The target is an exonuclease V subunit from Gammaproteobacteria: MAQDLIPRLDIEAVGVGEAAEALTMTPHHFPRGASPGTFLHSLFEELDFTQPVNPQWVQEKLELSGFETRWEPMLTRWLDSVLHVALNETGVSLSMLTEREKQVEMEFYLPIVQPLTAGELDALIRRYDPLSAGCPALDFMQVRGMLKGFIDLVFRYEGRYYLLDYKSNWLGEDSAAYTQTAMAAAMQAHRYDLQYQLYTLALHRYLRHRMTNYDYERHFGGVIYLFLRGVDSERPQQGIFTTRPAAALINQLDDMFAGEMSEVAQ

The starting binder is a nanobody: QVQLVESGGGLVQAGGSLRLSCAASGSIFSILIMGWYRQAPGKQRDFLAVINIDGGTNYADSVKGRFTISRDNAKNTAYLQMNSLKVEDTAVYYCAALLSGYPNYSYWGQGTQVTVSS

Computed backbone of the complex, before any changes:
């Protein structure tokens, strides 16, 4: 199945520097690579966000995943900090979200009815999203079939729906490196713009089907990317990248994936 | 709250040059990306060029080599130097920006007319 329309998976490159300061106990020095990234994501899949982080549970997770248990005190404090940081100007934090207010690992399906080229898709998203305009070109021939995946977290707060993605990318030695500029560059390099645009389309279709009075501008609150290693409660814009795709972009993506003639000047 | 204002448009002869400016004003923490777009009557808006806060650029193929984007971060201003202008470059030129905020927002200017006469 040639379903690789989705941006390159979040695979943290095998890190340099293992030799020297690997024993400094901060999130920035926690091991890097695909296995550590999967581990960090699994913590947020399993946590009850509304409860204090259990140190014994953290220790068990480390042991089961093959990591040194001396990381536990740092991870416990860090998870607690991440759960309580304000995610955006509304003041919402993960710790406010009960099971009724969220969906972890929301599965989605997006049929691609007609063959779709990278050029058509890339041109559309560059037209509406300045972040996308600065990205390297998408490089696939064409795709057709069923695009399927998982959104890390969907949640509702004060009548609006948000999608959130956890990123384990390493951007530097401490949280000061996780600036909006550095995160935007990482978004562009990995084409996470396409990821959040497709996630938004998936959620848009879901909400439109589920809600009788659905309105994108009223009910969609935006996209949140948590660069986990860099989240810092003292600097709320460090480690948190947010955006909200234009409704016009989502509507045209919807038409394109549904097999409309992809005519932007309809 | 935030406003982008284009200037420097006007009438120019084919083969000529023109420099557009886009000044951002209001309560701005930083501007992550600035860019230029254009729209001719009856056509879709076209991407032309973007520049990141650190100076990285990207251009549409149709203007590569003729147009140059630059920015002055201290003034929150982007420029588009347009050389070797053609009649086909006639359009309204729009500035766009991705502003750092909580959340980040995209803003668009009102546009400035560029007319290239033969």
């Amino acid at each position: 199945m040639a379903q690789d329309l989705i941006p390159r998976l979040d695979i943290e490159a095998v890190g340099v520097g293992e030799a020297a300061e690997a024993l400094t106990m901060t999130p920035h020095h926690f091991p890097r690579g695909a296995s550590p990234g999967t581990f960090l994501h699994s913590l947020f899949e399993e946590l009850d966000f509304t409860q204090p982080v259990n140190p014994q549970w953290v220790q068990e997770k480390l042991e089961l995943s093959g990591f040194e248990t001396r990381w536990e005190p740092m991870l416990t404090r860090w998870l607690d900090s991440v759960l309580h940081v304000a995610l955006n100007e509304t003041g919402v934090s993960l710790s406010m979200l009960t099971e009724r207010e969220k969906q972890v690992e929301m599965e989605f399906y997006l049929p691609i009815v007609q063959p779709l080229t990278a050029g058509e898709l890339d041109a559309l998203i560059r037209r509406y999203d300045p972040l996308s305009a600065g990205c390297p070109a998408l490089d696939f021939m064409q795709v057709r079939g069923m695009l399927k995946g998982f959104i890390d977290l969907v949640f509702r707060y004060e009548g609006r729906y948000y999608l959130l993605d956890y990123k384990s990318n390493w951007l530097g030695e401490d949280s000061a490196a996780y600036t909006q500029t550095a995160m935007a560059a990482a978004m562009q390099a990995h084409r996470y713009d396409l990821q959040y645009q497709l996630y938004t389309l998936a959620l848009h279709r879901y909400l439109r089907h589920r809600m009788t009075n659905y309105d994108y501008e009223r009910h969609f609150g935006g996209v949140i990317y948590l660069f986990l290693r860099g989240v810092d409660s003292e600097r709320p814009q460090q480690g948190i990248f947010t955006t909200r795709p234009a409704a016009a972009l989502i509507n045209q993506l919807d038409d394109m994936f549904a097999g409309e003639m992809s005519e932007v000047a309809q | 709250q935030v406003q982008l204002v284009e200037s420097g448009g006007g009438l120019v002869q084919a083969g000529g040059s023109l420099r557009l400016s886009c000044a951002a004003s209001g309560s701005i923490f930083s501007i992550l990306i600035m860019g230029w777009y254009r729209q001719a009557p009856g056509k879709q808006r076209d991407f032309l060029a973007v520049i990141n806060i650190d100076g990285g650029t990207n251009y549409a193929d149709s203007v590569k080599g003729r147009f140059t984007i630059s920015r002055d971060n201290a003034k929150n201003t982007a420029y588009l130097q347009m050389n070797s202008l053609k009649v086909e470059d006639t359009a309204v030129y729009y500035c766009a920006a991705l502003l750092s905020g909580y959340p980040n927002y995209s803003y668009w200017g009102q546009g400035t007319q560029v007319t290239v006469s033969s």

The site spans helices and loops around the target's Arg126 to Ala133, Gln180 and Thr181, along with a loop from Ala86 to Glu89 and a strand carrying Thr242. The nanobody meets it with all three CDR loops and part of its framework. Residues are numbered sequentially along each chain, not by an antibody scheme. All structures and binding effects here are computed, and none is measured.

Each design modifies the parent sequence, meaning the best one so far. The first puts threonine in place of Tyr105, a CDR3 residue that only grazes the target's Glu89. For this variant, the predicted strength of binding grows greatly. Thr105 makes no lasting contact, but the neighboring Asn104 now lies against the target's Phe241 and forms a backbone-to-backbone hydrogen bond with its Thr242. Threonine favors extended backbones, so it may help CDR3 line up with the target strand. The swap is carried forward.

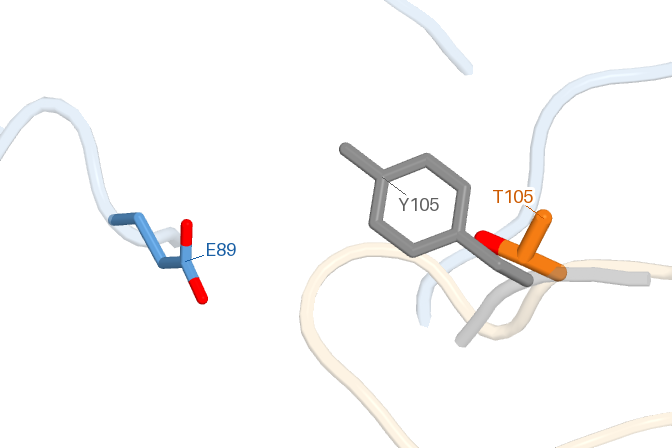
Threonine in place of Tyr105 near the target's Glu89, with the old side chain gray, the new one orange and the target blue. Here and below, any dashes link polar atoms that lie close in one sampled model; the discussion ignores those that don't recur across predictions.

The next design has aspartate in place of Asn104, which, besides those contacts, hydrogen bonds to the target's Gln180 and the backbone of its Thr242. Swap in aspartate and the nanobody ends up a much weaker binder in the model. Asp104 holds no stable contact, and the binder's Pro103 comes away from the target's Thr242. Aspartate cannot donate hydrogen bonds as the amide does, and its charge is probably costly to bury.

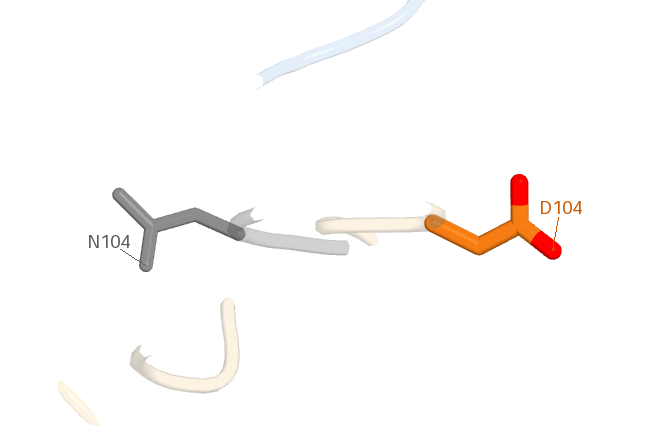
Aspartate in place of Asn104, with the parent binder laid onto the new pose and no target residue near enough to draw.

Now take glutamine in place of Pro103, which rests on the target's Thr242 and Thr243, together with leucine in place of the hydrogen-bonding Asn104. This variant is predicted to be a far weaker binder than the parent sequence. Gln103 still touches both threonines, and Leu104 keeps the target's Phe241 and the backbone pairing, but the other hydrogen bonds vanish. Losing the amide is a plausible cause, though losing proline's rigidity could also matter.

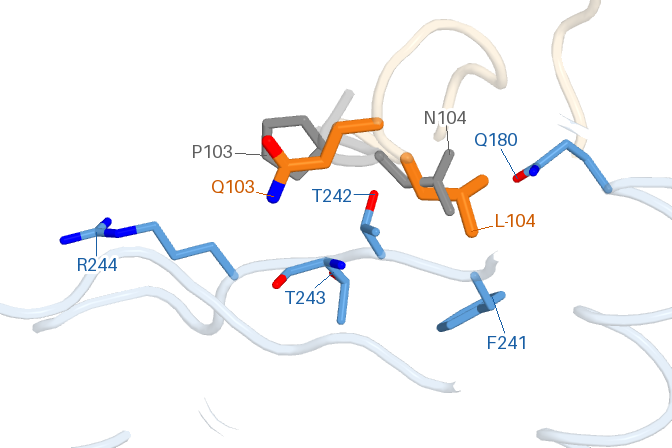
Glutamine in place of Pro103 and leucine in place of Asn104, beside the target's Gln180 and Phe241 through Arg244.

In CDR1, Ile33 sits against the target's Pro130 and Leu131. With serine in its place, the computed strength of binding shrinks sharply. The model finds no reliable docking arrangement, presumably because a small polar side chain covers this hydrophobic patch poorly.

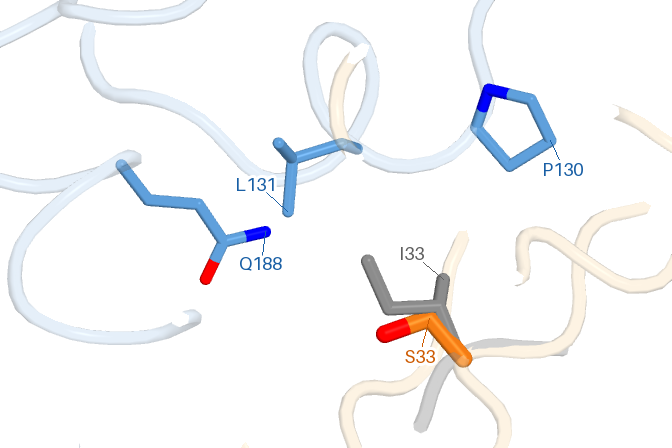
Serine in place of Ile33, laid onto the parent's pose near the target's Pro130, Leu131 and Gln188.

Leu98 in CDR3 also leans on the target's Leu131. Swap in alanine and the expected result is a much weaker binder. Again no trustworthy pose emerges, which suggests that a methyl group is too short to replace the packing between the two leucines.

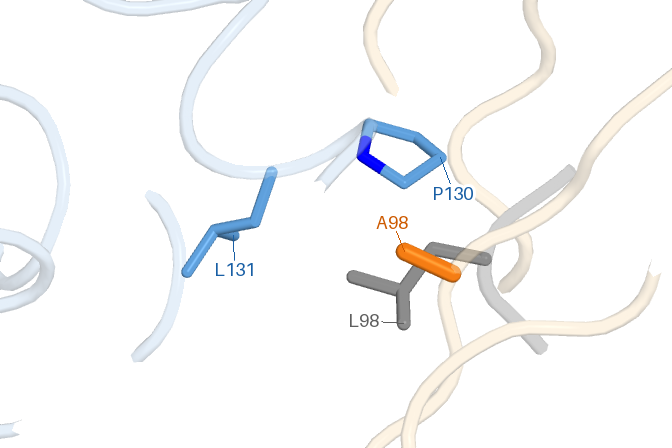
Alanine in place of Leu98, with the target's Pro130 and Leu131.

Val50 in CDR2 contacts the target's Ala133. The variant with asparagine in its place is modelled as a far weaker binder than the parent sequence. Asn50 merely brushes the target's Pro130, Ala133 and Gly134, while the binder's Asn58 and Arg45 lose their hydrogen bonds to the target. A polar amide seems a poor partner for alanine's methyl group.

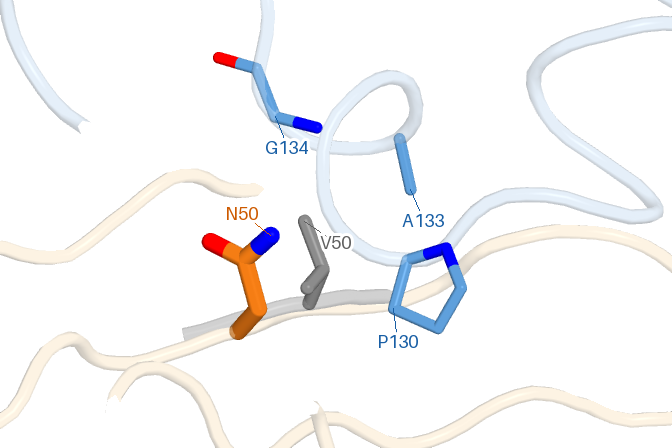
Asparagine in place of Val50, with the target's Pro130, Ala133 and Gly134.

Another design puts methionine in place of Ile33, over the target's Pro130 and Leu131. The predicted strength of binding falls, though less than with serine. Met33 keeps the leucine contact but misses the proline. Hydrophobicity apparently helps, but an unbranched chain fits less well.

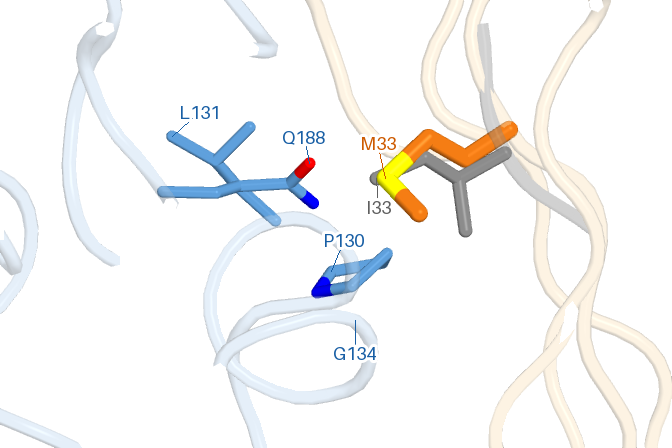
Methionine in place of Ile33, with the target's Pro130, Leu131, Gly134 and Gln188.

Next comes tryptophan in place of Asn58, a CDR2 residue hydrogen bonded to the backbone of the target's Ala133, paired with aspartate in place of Asn104 at the target strand. Make both swaps and the binder ends up far weaker in the prediction. Trp58 trades the hydrogen bond for contact with the target's Gly134, and Asp104 again has no lasting partner. Aspartate alone already brings a large predicted loss, so the tryptophan's own effect is unknown.

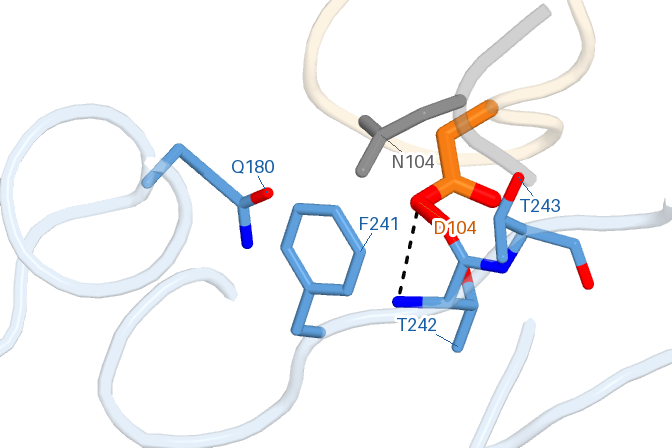
Aspartate in place of Asn104, with the target's Gln180, Phe241, Thr242 and Thr243.

Glycine in place of Ile33 removes the side chain that meets the target's Pro130 and Leu131. This variant is computed to be a much weaker binder than the parent sequence. Gly33 keeps no regular contact, probably leaving a gap over the patch.

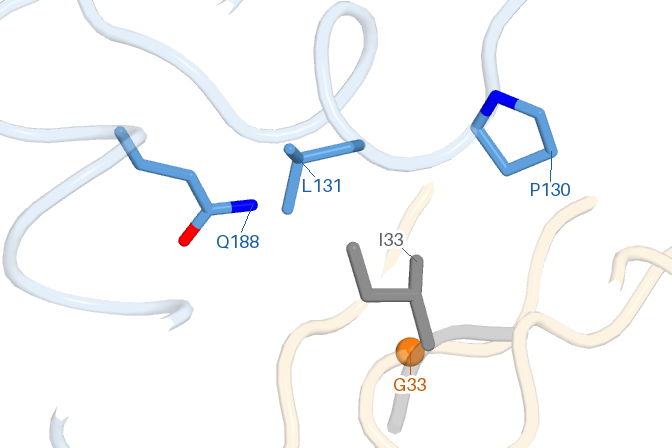
Glycine in place of Ile33, with the target's Pro130, Leu131 and Gln188.

Ile53 in CDR2 touches the target's Thr181. With valine in its place, the modelled strength of binding drops steeply. Val53 still reaches that threonine, and the binder's Asn52 and Asn58 gain hydrogen bonds to the target backbone, but its Leu32 and Ile33 lose their contacts. The shorter side chain may let the nanobody shift at CDR1's expense, although the local contact does not explain so large an effect.

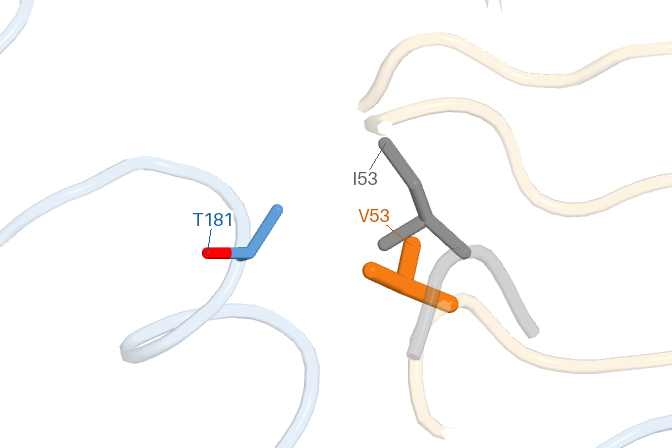
Valine in place of Ile53, beside the target's Thr181.

Tyr102 in CDR3 lies on the target's Asn88 and Glu89 and hydrogen bonds to the backbone of its Pro236. Swap in tryptophan and the nanobody ends up a stronger binder by prediction. Trp102 spreads across the target's Ala86 to Glu89, Pro236 and Gln237, with a hydrogen bond to the Leu87 backbone. The larger ring likely bridges the two target loops more fully. This design becomes the parent sequence.

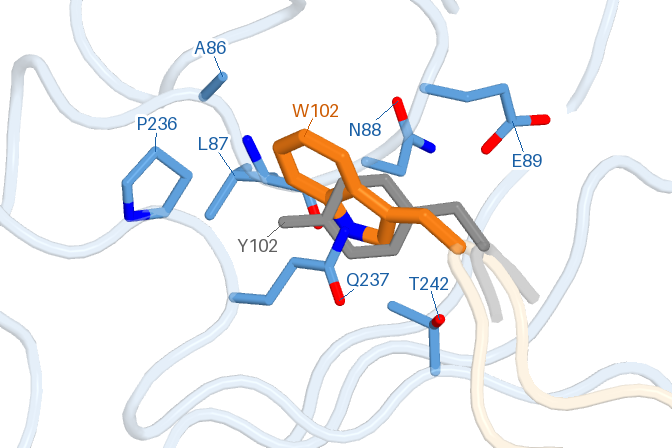
Tryptophan in place of Tyr102, with the target's Ala86 through Glu89, Pro236, Gln237 and Thr242.

The following design has valine in place of Asp54, a CDR2 residue with no consistent target contact, and threonine in place of Ser106, which touches the target's Pro130 from CDR3. This variant is expected to be a stronger binder than the parent sequence. Val54 still has no stable partner, and Thr106 stays on the proline. The added methyl group or the removed charge could help, but the contacts do not settle which. Both swaps are kept.

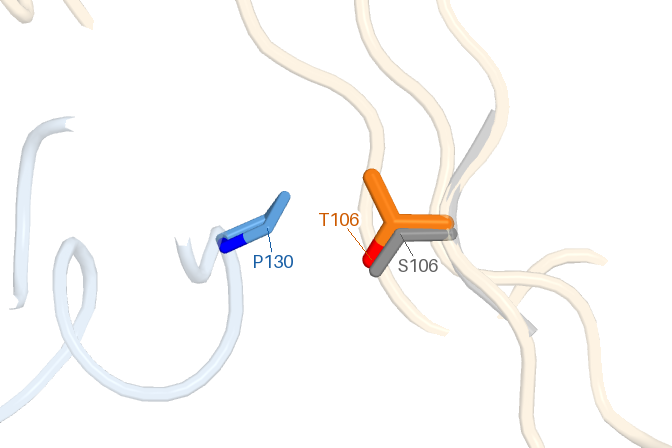
Threonine in place of Ser106, beside the target's Pro130.

With tyrosine in place of Ile33, a ring replaces the branched chain on the target's Pro130 and Leu131. The predicted strength of binding shrinks greatly. Tyr33 keeps the leucine and hydrogen bonds to the target's Gln188, but it misses the proline, and the binder's Leu98 loses its hold on the target's Leu131. The ring probably crowds the patch, at a cost the new bond cannot repay.

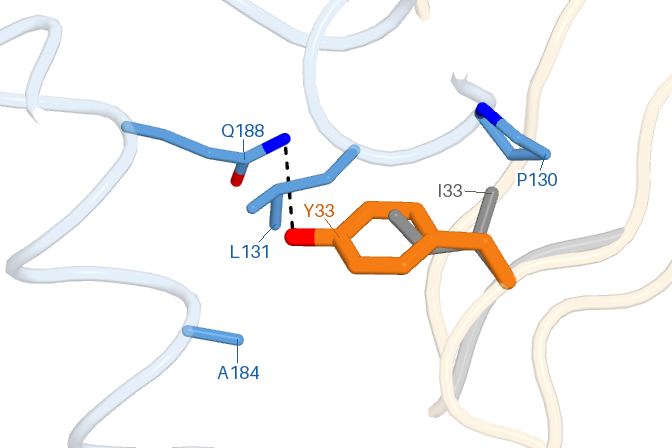
Tyrosine in place of Ile33, with the target's Pro130, Leu131, Ala184 and Gln188.

Consider valine in place of Ile33 on that same patch, combined with histidine in place of Trp102, which spans the two target loops. Swap in both and the model gives a far weaker binder. Val33 touches only the target's Pro130, and His102 only its Asn88. Each smaller side chain covers less surface, so either or both may be responsible.

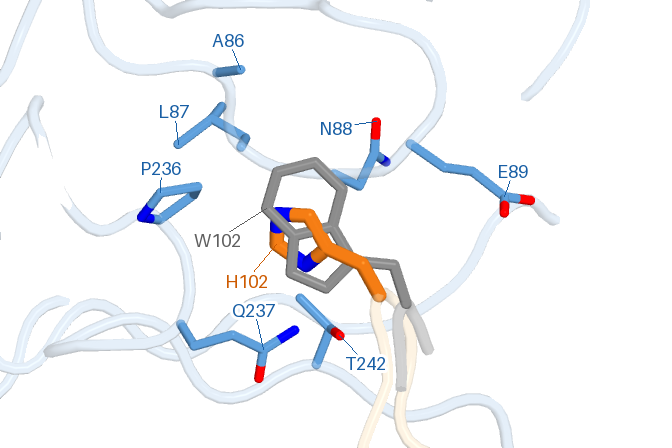
Histidine in place of Trp102, with the target's Ala86 through Glu89, Pro236, Gln237 and Thr242.

The best design overall carries Val54, Trp102, Thr105 and Thr106. It is predicted to bind far more strongly than the starting nanobody, through a confidently modelled interface.

Its sequence is: QVQLVESGGGLVQAGGSLRLSCAASGSIFSILIMGWYRQAPGKQRDFLAVINIVGGTNYADSVKGRFTISRDNAKNTAYLQMNSLKVEDTAVYYCAALLSGWPNTTYWGQGTQVTVSS

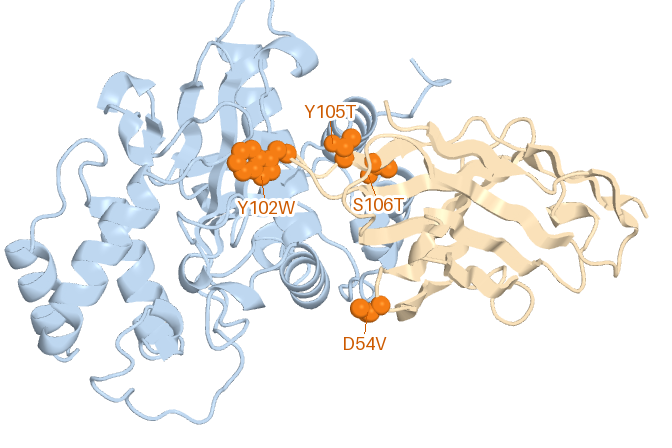
The final complex, with the target pale blue, the binder pale orange and the side chains that differ from the start as orange spheres.

The predictions favor a binder that covers the target's Pro130, Leu131 and Ala133 with well-fitted aliphatic side chains, here Ile33, Leu98 and Val50, and sets Ile53 against the target's Thr181. In CDR3, they favor a broad aromatic ring at position 102 between the target loops, and a neutral amide at 104 to hydrogen bond with the target's Gln180 and Thr242. Threonine at 105 appears to support that pairing, while Val54 and Thr106 are supported only as a pair. The models argue against shortening the hydrophobic side chains, replacing them with polar ones, putting a flexible or bulky residue at binder position 33, or introducing a negative charge at 104.